A loop tyrosine, with an arginine and several acidic residues nearby, marks the binding site on the target, a peptidase C-terminal archaeal/bacterial domain-containing protein from Myxococcota. The binder is a 79-residue minibinder. No experimental measurements are involved: all structures and binding effects are computational predictions.

Target sequence: MAVTYTRSSGGGSSGGGRATSATFSGSLAAGTAASHGPLAVVPGTRFELGMTGSGDPDLYLRFGAAPTAALYDCRPYKDGAAETCSLTVPAGQTQAFIAVNGYTTSTYQLNASYTTP

Starting binder sequence: QSERVREVLRRWREAFLELLRENPEYSPEFHAELTRFYREEVALIREKAAAGLPDLAAAQPPEVFKKGVRRMRERHAAQ

Co-folded model of the target and the binder:
């Protein structure tokens, strides 16, 4: 499995953190999963996460702990590999956990845009 | 909050019933499999609500059912 990480810091921020982005990628055999993060986040700020790829991956996002099949803040469950989460970091949460499950053999790329302390 | 949960579950029920109404040709076995899928998704929504999670269902029910049907058909085609 190949996993890469690239981080870009956005322009000026003050007091409440700075805008940043992160990318992740991977390849999954059917029935396997990968985890990314945790990413440091600021409660009350927007968190945008996009996935593209091939095959049939499922994206899970959870703040504060690793997602499970039942516990997640976002599971888009859209047809194909293109999926997006767009939400506000809940109060008291400072970490974002990302998981990708390969229902079939899959490849994916994740792009996250968020505010980090 | 309980009103939010009731509204989400109503939308899921309505989408499921519409799917069945639009596809009367589904075999009894496929219908049973879809019913199980629907029940599992509803159970997950209730579990998220009990845990206090803010996004009870990010995806719209028709899109989720479309994906579920596709996966079920692909499994059956591979048999």
């Amino acid at each position: 499995m190949a996993v890469t990480y690239t981080r870009s810091s956005g322009g000026g921020s003050s007091g409440g953190g700075r805008a940043t982005s992160a990318t992740f990628s991977g390849s999954l055999a059917a029935g396997t999963a990968a985890s990314h993060g945790p990413l440091a986040v600021v409660p009350g700020t927007r968190f945008e996460l996009g996935m593209t790829g091939s095959g049939d991956p499922d994206l899970y996002l959870r703040f504060g702990a690793a997602p499970t099949a039942a516990l997640y803040d976002c599971r888009p469950y859209k047809d194909g590999a293109a999926e997006t989460c767009s939400l506000t970091v809940p109060a008291g949460q400072t970490q974002a956990f990302i998981a990708v499950n390969g229902y079939t053999t899959s490849t994916y790329q994740l792009n996250a845009s968020y505010t980090t302390p | 909050q309980s009103e939010r949960v009731r509204e989400v579950l109503r939308r899921w029920r309505e989408a499921f019933l519409e799917l069945l109404r639009e596809n009367p040709e589904y075999s009894p076995e496929f219908h049973a499999e879809l019913t199980r899928f629907y029940r599992e998704e509803v159970a997950l929504i209730r579990e998220k609500a009990a845990a206090g999670l803010p996004d009870l269902a990010a995806a719209q029910p028709p899109e989720v059912f479309k994906k579920g049907v596709r996966r079920m058909r692909e499994r059956h085609a591979a048999q």

That tyrosine is target Y77, initially contacted by binder F37, V64, K67 and R71. Binder helix 2 and the following loop lie along target A70 to Y77, while helix 3 presents basic side chains to target D56, D58, D79 and E83. Each mutant makes one change to the running best, which at first is the starting design.

## Mutant 1: A51P

Binder A51, in helix 2, only grazes target L71. The A51P mutant is predicted to bind the target worse. It has no reliable modelled placement, plausibly because proline, lacking a backbone amide hydrogen, disturbs the helix.

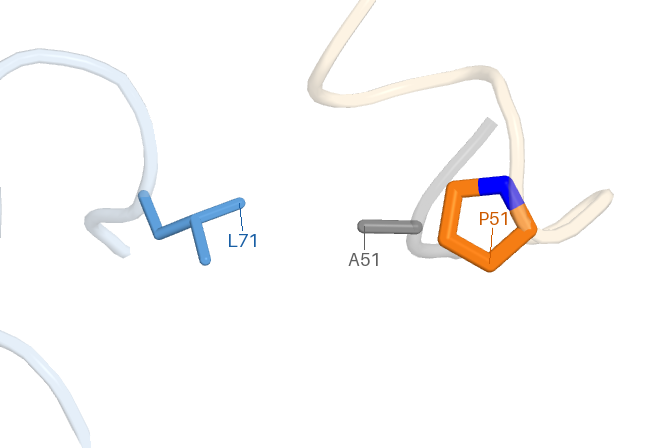
A51P laid onto the earlier design's pose near target L71, with the old side chain gray, the new one orange and target residues blue. Throughout, dashed lines are the polar contacts of just the one model drawn; the discussion ignores those that don't recur across predictions.

## Mutant 2: F37Y

Binder F37, in helix 2, rests against target Y77. Following F37Y, the binder is expected to bind more weakly. Its position on the target is uncertain, so contacts offer no explanation, although an added hydroxyl can be costly to bury.

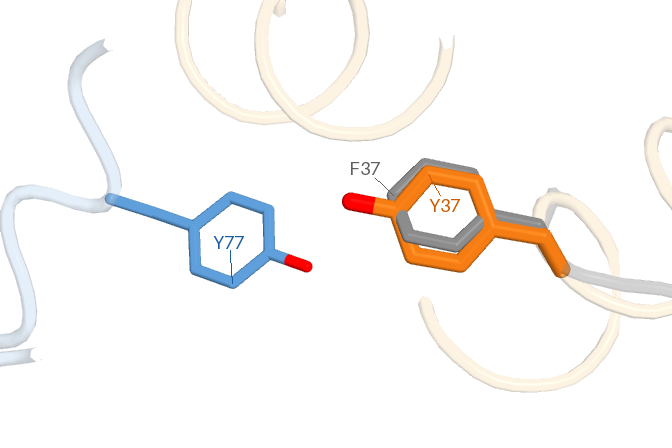
F37Y laid onto the earlier pose, with target Y77.

## Mutant 3: V64L

Binder V64 meets target Y77 from helix 3. With V64L in place, predicted binding is weaker than for the running best. No dependable complex emerges; the longer leucine may fit poorly where compact valine sits against the ring.

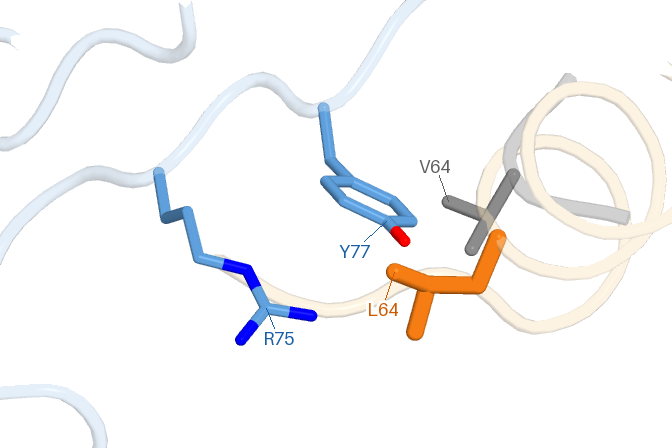
V64L with target R75 and Y77.

## Mutant 4: R70Y

Binder R70, in helix 3, forms salt bridges with target D56 and D79 and lies against the latter. The computed effect of R70Y is that binding weakens. The binding mode is unresolved, but a rigid, bulky ring may be hard to accommodate beside these aspartates.

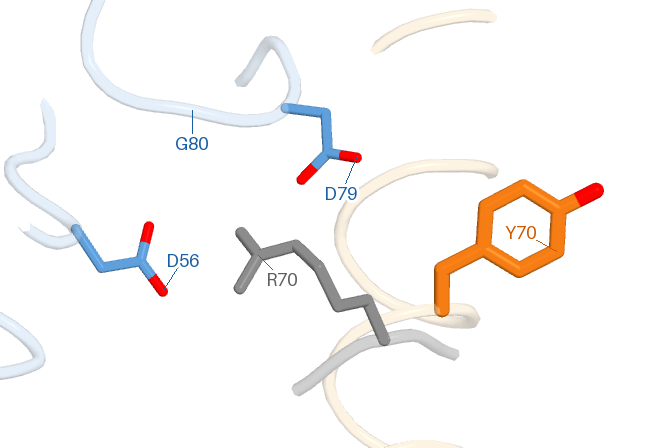
R70Y laid onto the earlier pose, with target D56, D79 and G80.

## Mutant 5: R71Y

Binder R71, in helix 3, pairs with target D56 and D58, hydrogen-bonds to Y77 and leans on Y103. The R71Y mutant is predicted to bind more weakly than the running best. It cannot be placed with confidence, probably because neutral tyrosine cannot replace the salt bridges.

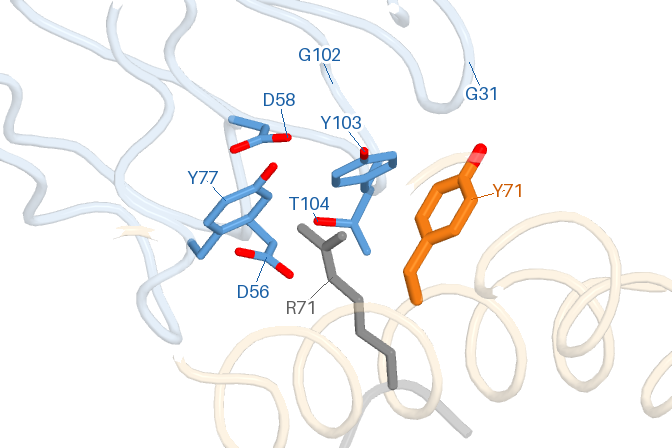
R71Y with target residues including D56, D58, Y77 and Y103.

## Mutant 6: E63V

Binder E63, in helix 3, makes only marginal contact with target Y77. Computationally, the binder carrying E63V compares unfavorably with the running best. No trustworthy arrangement is found, and so slight an original contact does not explain the loss. Glutamate may suit this helix better than a hydrophobic residue.

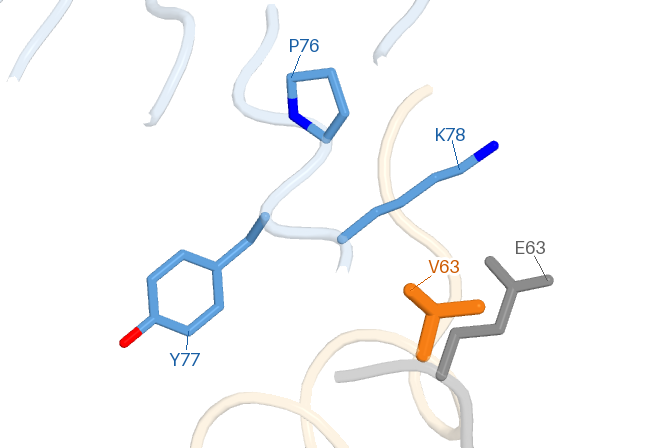
E63V with target P76, Y77 and K78.

## Mutant 7: R71F

R71F puts phenylalanine in place of the binder arginine that engages target D56, D58, Y77 and Y103. This mutant is modelled as binding worse. As with tyrosine, its placement is uncertain, suggesting that an aromatic ring is no substitute for positive charge beside these aspartates.

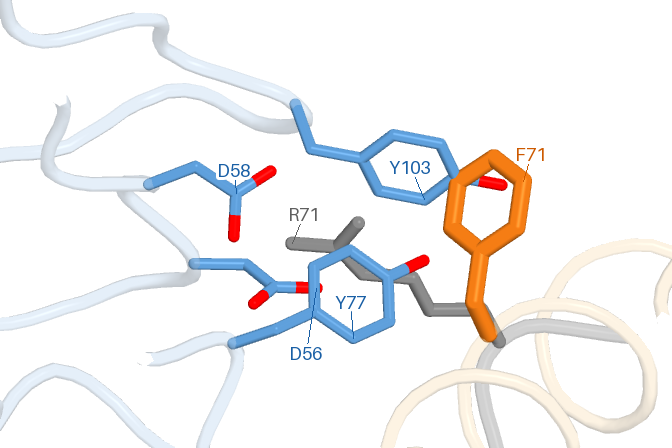
R71F laid onto the earlier pose, with target D56, D58, Y77 and Y103.

## Mutant 8: L44F

Binder L44, in helix 2, sits against target A70. Following L44F, the binder is predicted to bind about as strongly as before, and the change is not kept.

The new ring meets target Y72. Binder K48 leaves that tyrosine for a salt bridge with target D73, binder D55 pairs with target R46, and binder E74 hydrogen-bonds to target Y103, while binder V64 loses target Y77. Gains and losses appear to cancel.

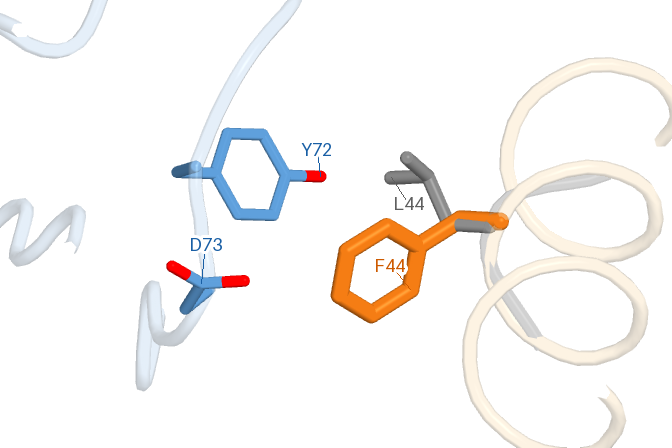
L44F with target Y72 and D73, the old binder laid onto the new pose.

## Mutant 9: E41Y

Binder E41, in helix 2, forms a salt bridge with target R75. With E41Y in place, computed binding is weaker than for the running best. The complex is poorly defined, and removing the arginine's charge partner is a plausible cause.

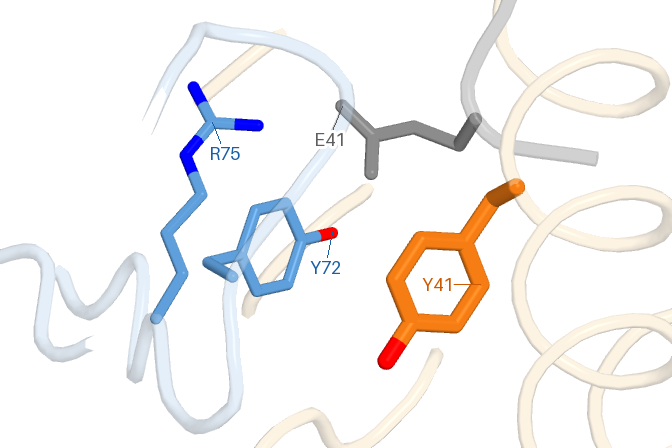
E41Y with target Y72 and R75.

## Mutant 10: K48L

Binder K48, in helix 2, lies against target Y72. The expected effect of K48L is that binding weakens. No clear binding mode results; leucine keeps hydrocarbon character but may lack the reach and polar tip that suit this position.

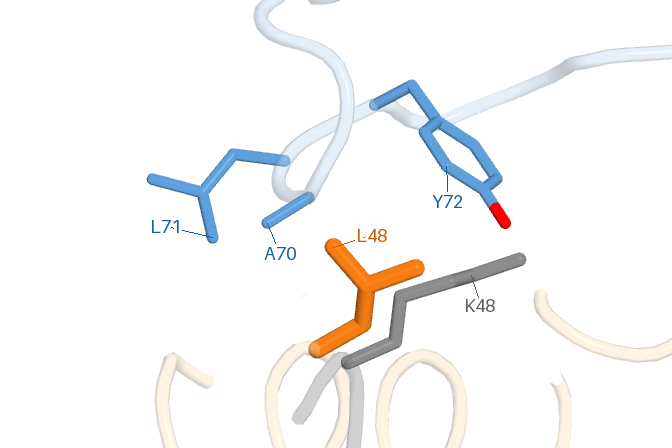
K48L with target A70, L71 and Y72.

## Mutant 11: E63W

E63W places a large aromatic group where the binder's glutamate just brushes target Y77. This mutant is predicted to bind more weakly than the running best. Its contacts cannot be assigned reliably. Taken with valine, the result suggests that charge or polarity is useful here.

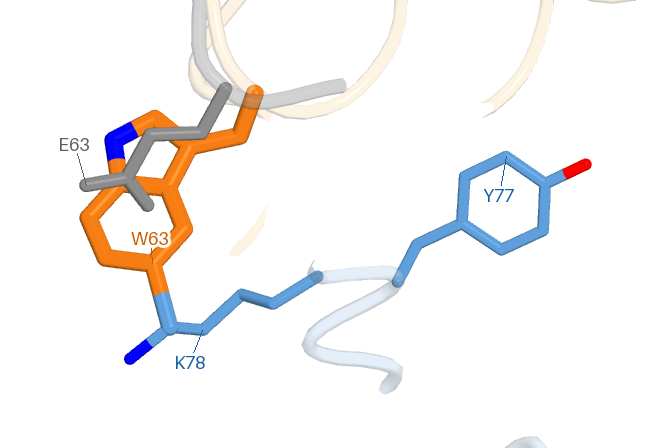
E63W with target Y77 and K78.

## Mutant 12: K48R

K48R exchanges the binder lysine resting on target Y72 for another basic residue. Computationally, this binder binds far more favorably than the running best, and it takes over that role.

Binder R48 lies against target A70 and Y72 and hydrogen-bonds to the backbone of both. Binder L44 gains target A69, and binder A58 gains packing and a backbone hydrogen bond with target Y72. Binder F37 leaves target Y77, and salt bridges from binder E41 to target R75 and binder K67 to target D56 disappear. The guanidinium group's hold on the loop backbone probably outweighs these losses.

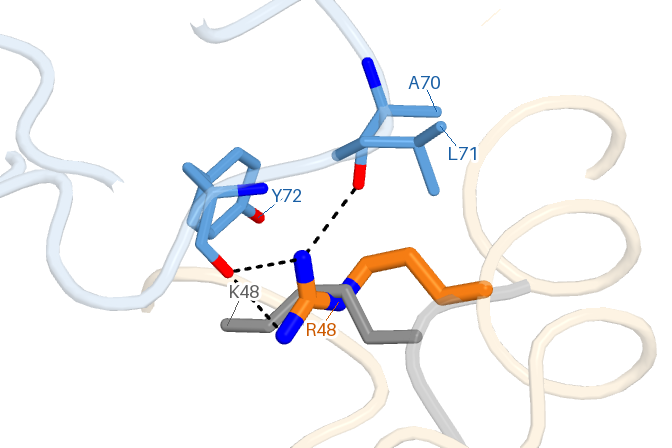
K48R with target A70, L71 and Y72.

## Mutant 13: V64N

In the running best, now carrying K48R, binder V64 still contacts target Y77. The V64N mutant is predicted to bind far worse. Asparagine also touches the tyrosine, but binder A58 loses its packing and hydrogen bond with target Y72. A polar amide probably suits the ring less well than compact, nonpolar valine.

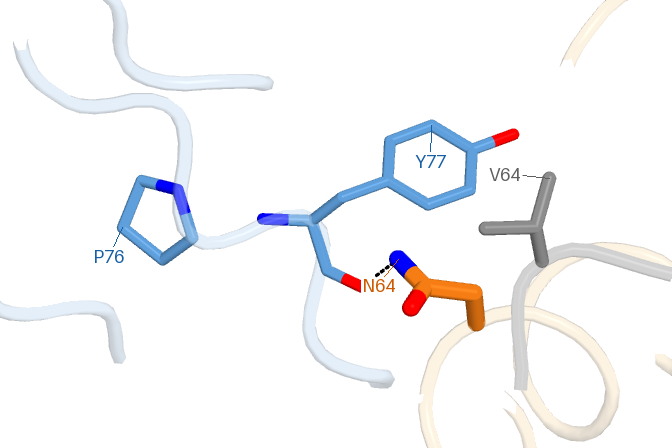
V64N with target P76 and Y77.

## Mutant 14: R70M

R70M removes the binder charge that pairs with target D56 and D79. Following this change, modelled binding is about as strong as before, and the running best stands.

Methionine makes no lasting target contact. However, binder K66 now pairs with target D79, and binder E74 no longer sits near the like charge of target D56. These shifts may offset the lost bridges, with flexible methionine easier to accommodate than the tyrosine tried earlier.

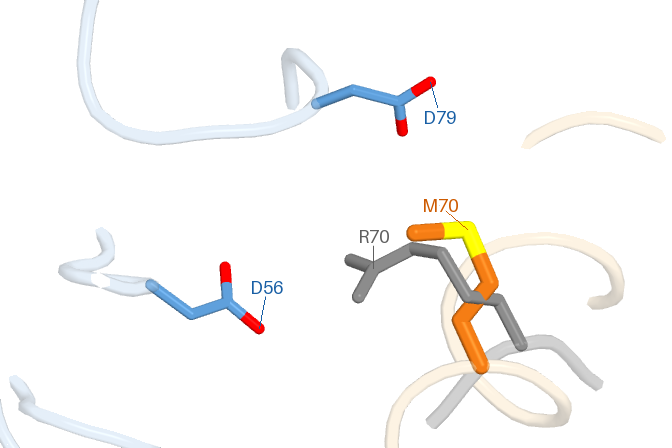
R70M with target D56 and D79.

## Mutant 15: A59P

Binder A59, in the loop between helices 2 and 3, only skims target Y77 at this stage. With A59P in place, predicted binding is stronger than for the running best, and the change is carried forward.

Proline nestles against target R75 and Y77, and binder E41 regains its salt bridge with target R75, although binder A58 loses its contacts with target Y72 and R75. The ring probably adds well-fitting surface while stiffening the loop.

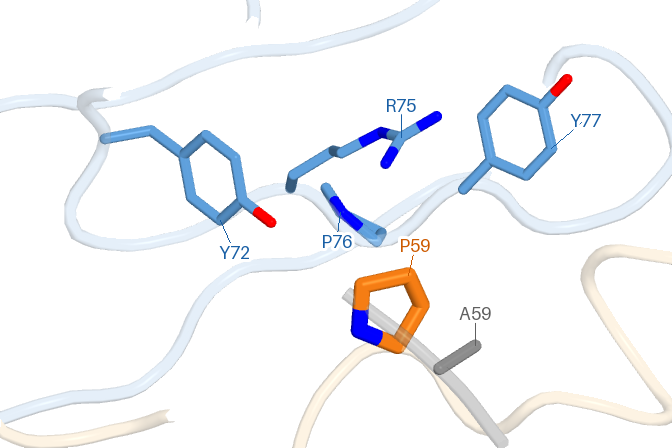
A59P with target Y72, R75, P76 and Y77.

## Mutant 16: L53F

Binder L53, in the same loop, scarcely reaches target L71 in the running best. The computed effect of L53F is that binding strengthens, so it joins K48R and A59P. Phenylalanine presses against target L71 and Y72, apparently covering a hydrophobic patch that leucine leaves open.

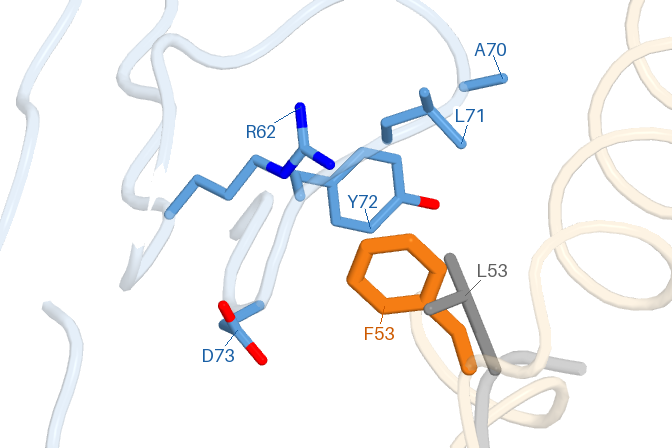
L53F with target R62, A70, L71, Y72 and D73.

## Mutant 17: F53W

F53W enlarges the binder ring lying on target L71 and Y72. This mutant is predicted to bind more weakly than the running best, and phenylalanine stays.

Tryptophan keeps those contacts, reaches target R62 and D73, and hydrogen-bonds to the backbone of target Y72. The added contacts do not explain the decline; the larger ring may crowd the charged residues or shield them from water.

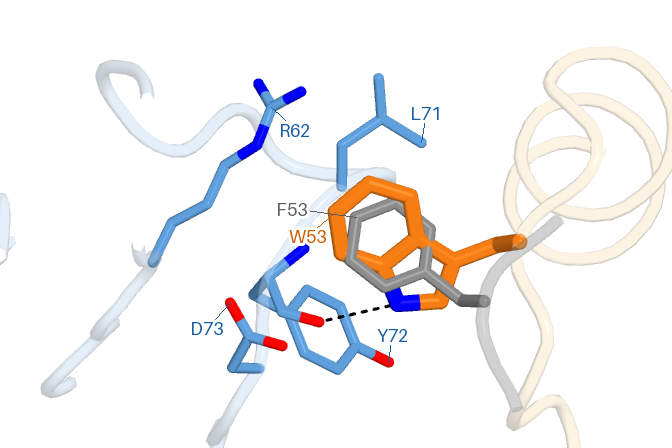
F53W with target R62, L71, Y72 and D73.

## Mutant 18: P59L

Binder P59 rests on target R75 and Y77. Computationally, the binder carrying P59L compares very unfavorably with the running best. Leucine only grazes target P76 and Y77, while binder R71 gains a backbone hydrogen bond with target Y103. Proline's shape and rigidity seem to matter more than hydrophobic bulk.

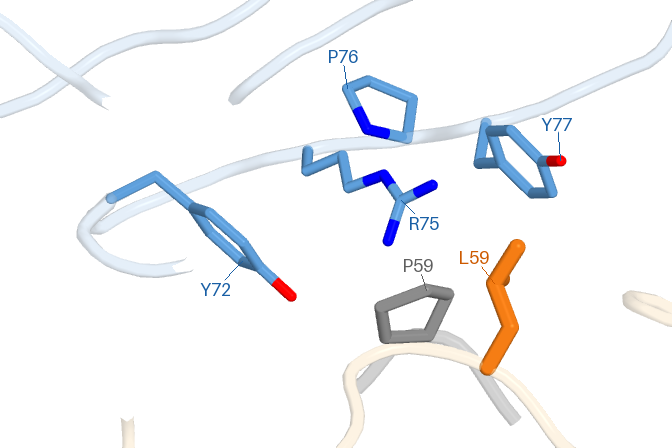
P59L with target Y72, R75, P76 and Y77.

## Mutant 19: R48F

Binder R48 holds target A70 and Y72 through packing and hydrogen bonds to their backbone. The R48F mutant is predicted to bind far worse and is not kept. No convincing complex is obtained. Like leucine, phenylalanine has no charge or side-chain hydrogen-bond donor, which probably accounts for the loss.

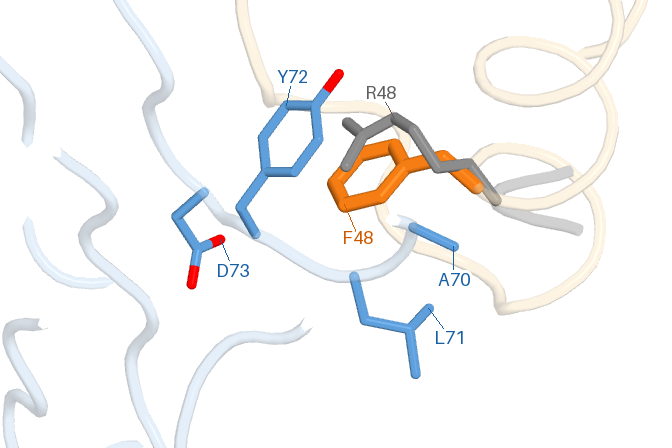
R48F with target A70, L71, Y72 and D73.

## Final design and target preferences

The overall best is mutant 16, which carries K48R, L53F and A59P. Its interface is modelled with confidence, and its predicted binding is far stronger than that of the starting design.

Final binder sequence: QSERVREVLRRWREAFLELLRENPEYSPEFHAELTRFYREEVALIRERAAAGFPDLAAPQPPEVFKKGVRRMRERHAAQ

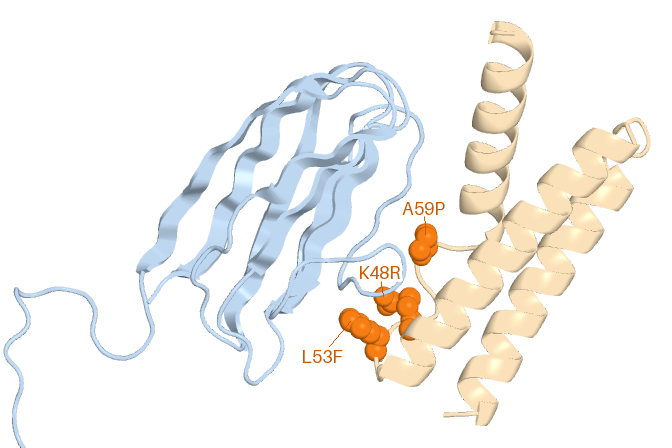
The whole final complex, with the target pale blue, the binder pale orange and side chains that differ from the start as orange spheres.

Along the target loop from A69 to Y77, the predictions favor backbone hydrogen bonding combined with closely sized packing. Binder position 48 does best as arginine, gripping target A70 and Y72. Binder F53 covers target L71 and Y72, binder P59 fits against target R75 and Y77, and binder V64 offers that same Y77 a small nonpolar partner. Binder E41 supplies a countercharge for target R75.

At the acidic patch, the predictions favor keeping binder R71 against target D56, D58 and Y103. Binder K67 pairs with target D58 and E83, although no mutant tests it, whereas binder R70 can give way to methionine with little computed effect.

The predictions disfavor leucine or phenylalanine at binder position 48, tryptophan at 53, leucine at 59, and leucine or asparagine at 64. On the starting binder, they also disfavor proline at helical position 51, hydrophobic replacements at 63, and the aromatic substitutions tried at 37, 41, 70 and 71. Overall, they reward matching shape and polarity more than adding bulk or contacts.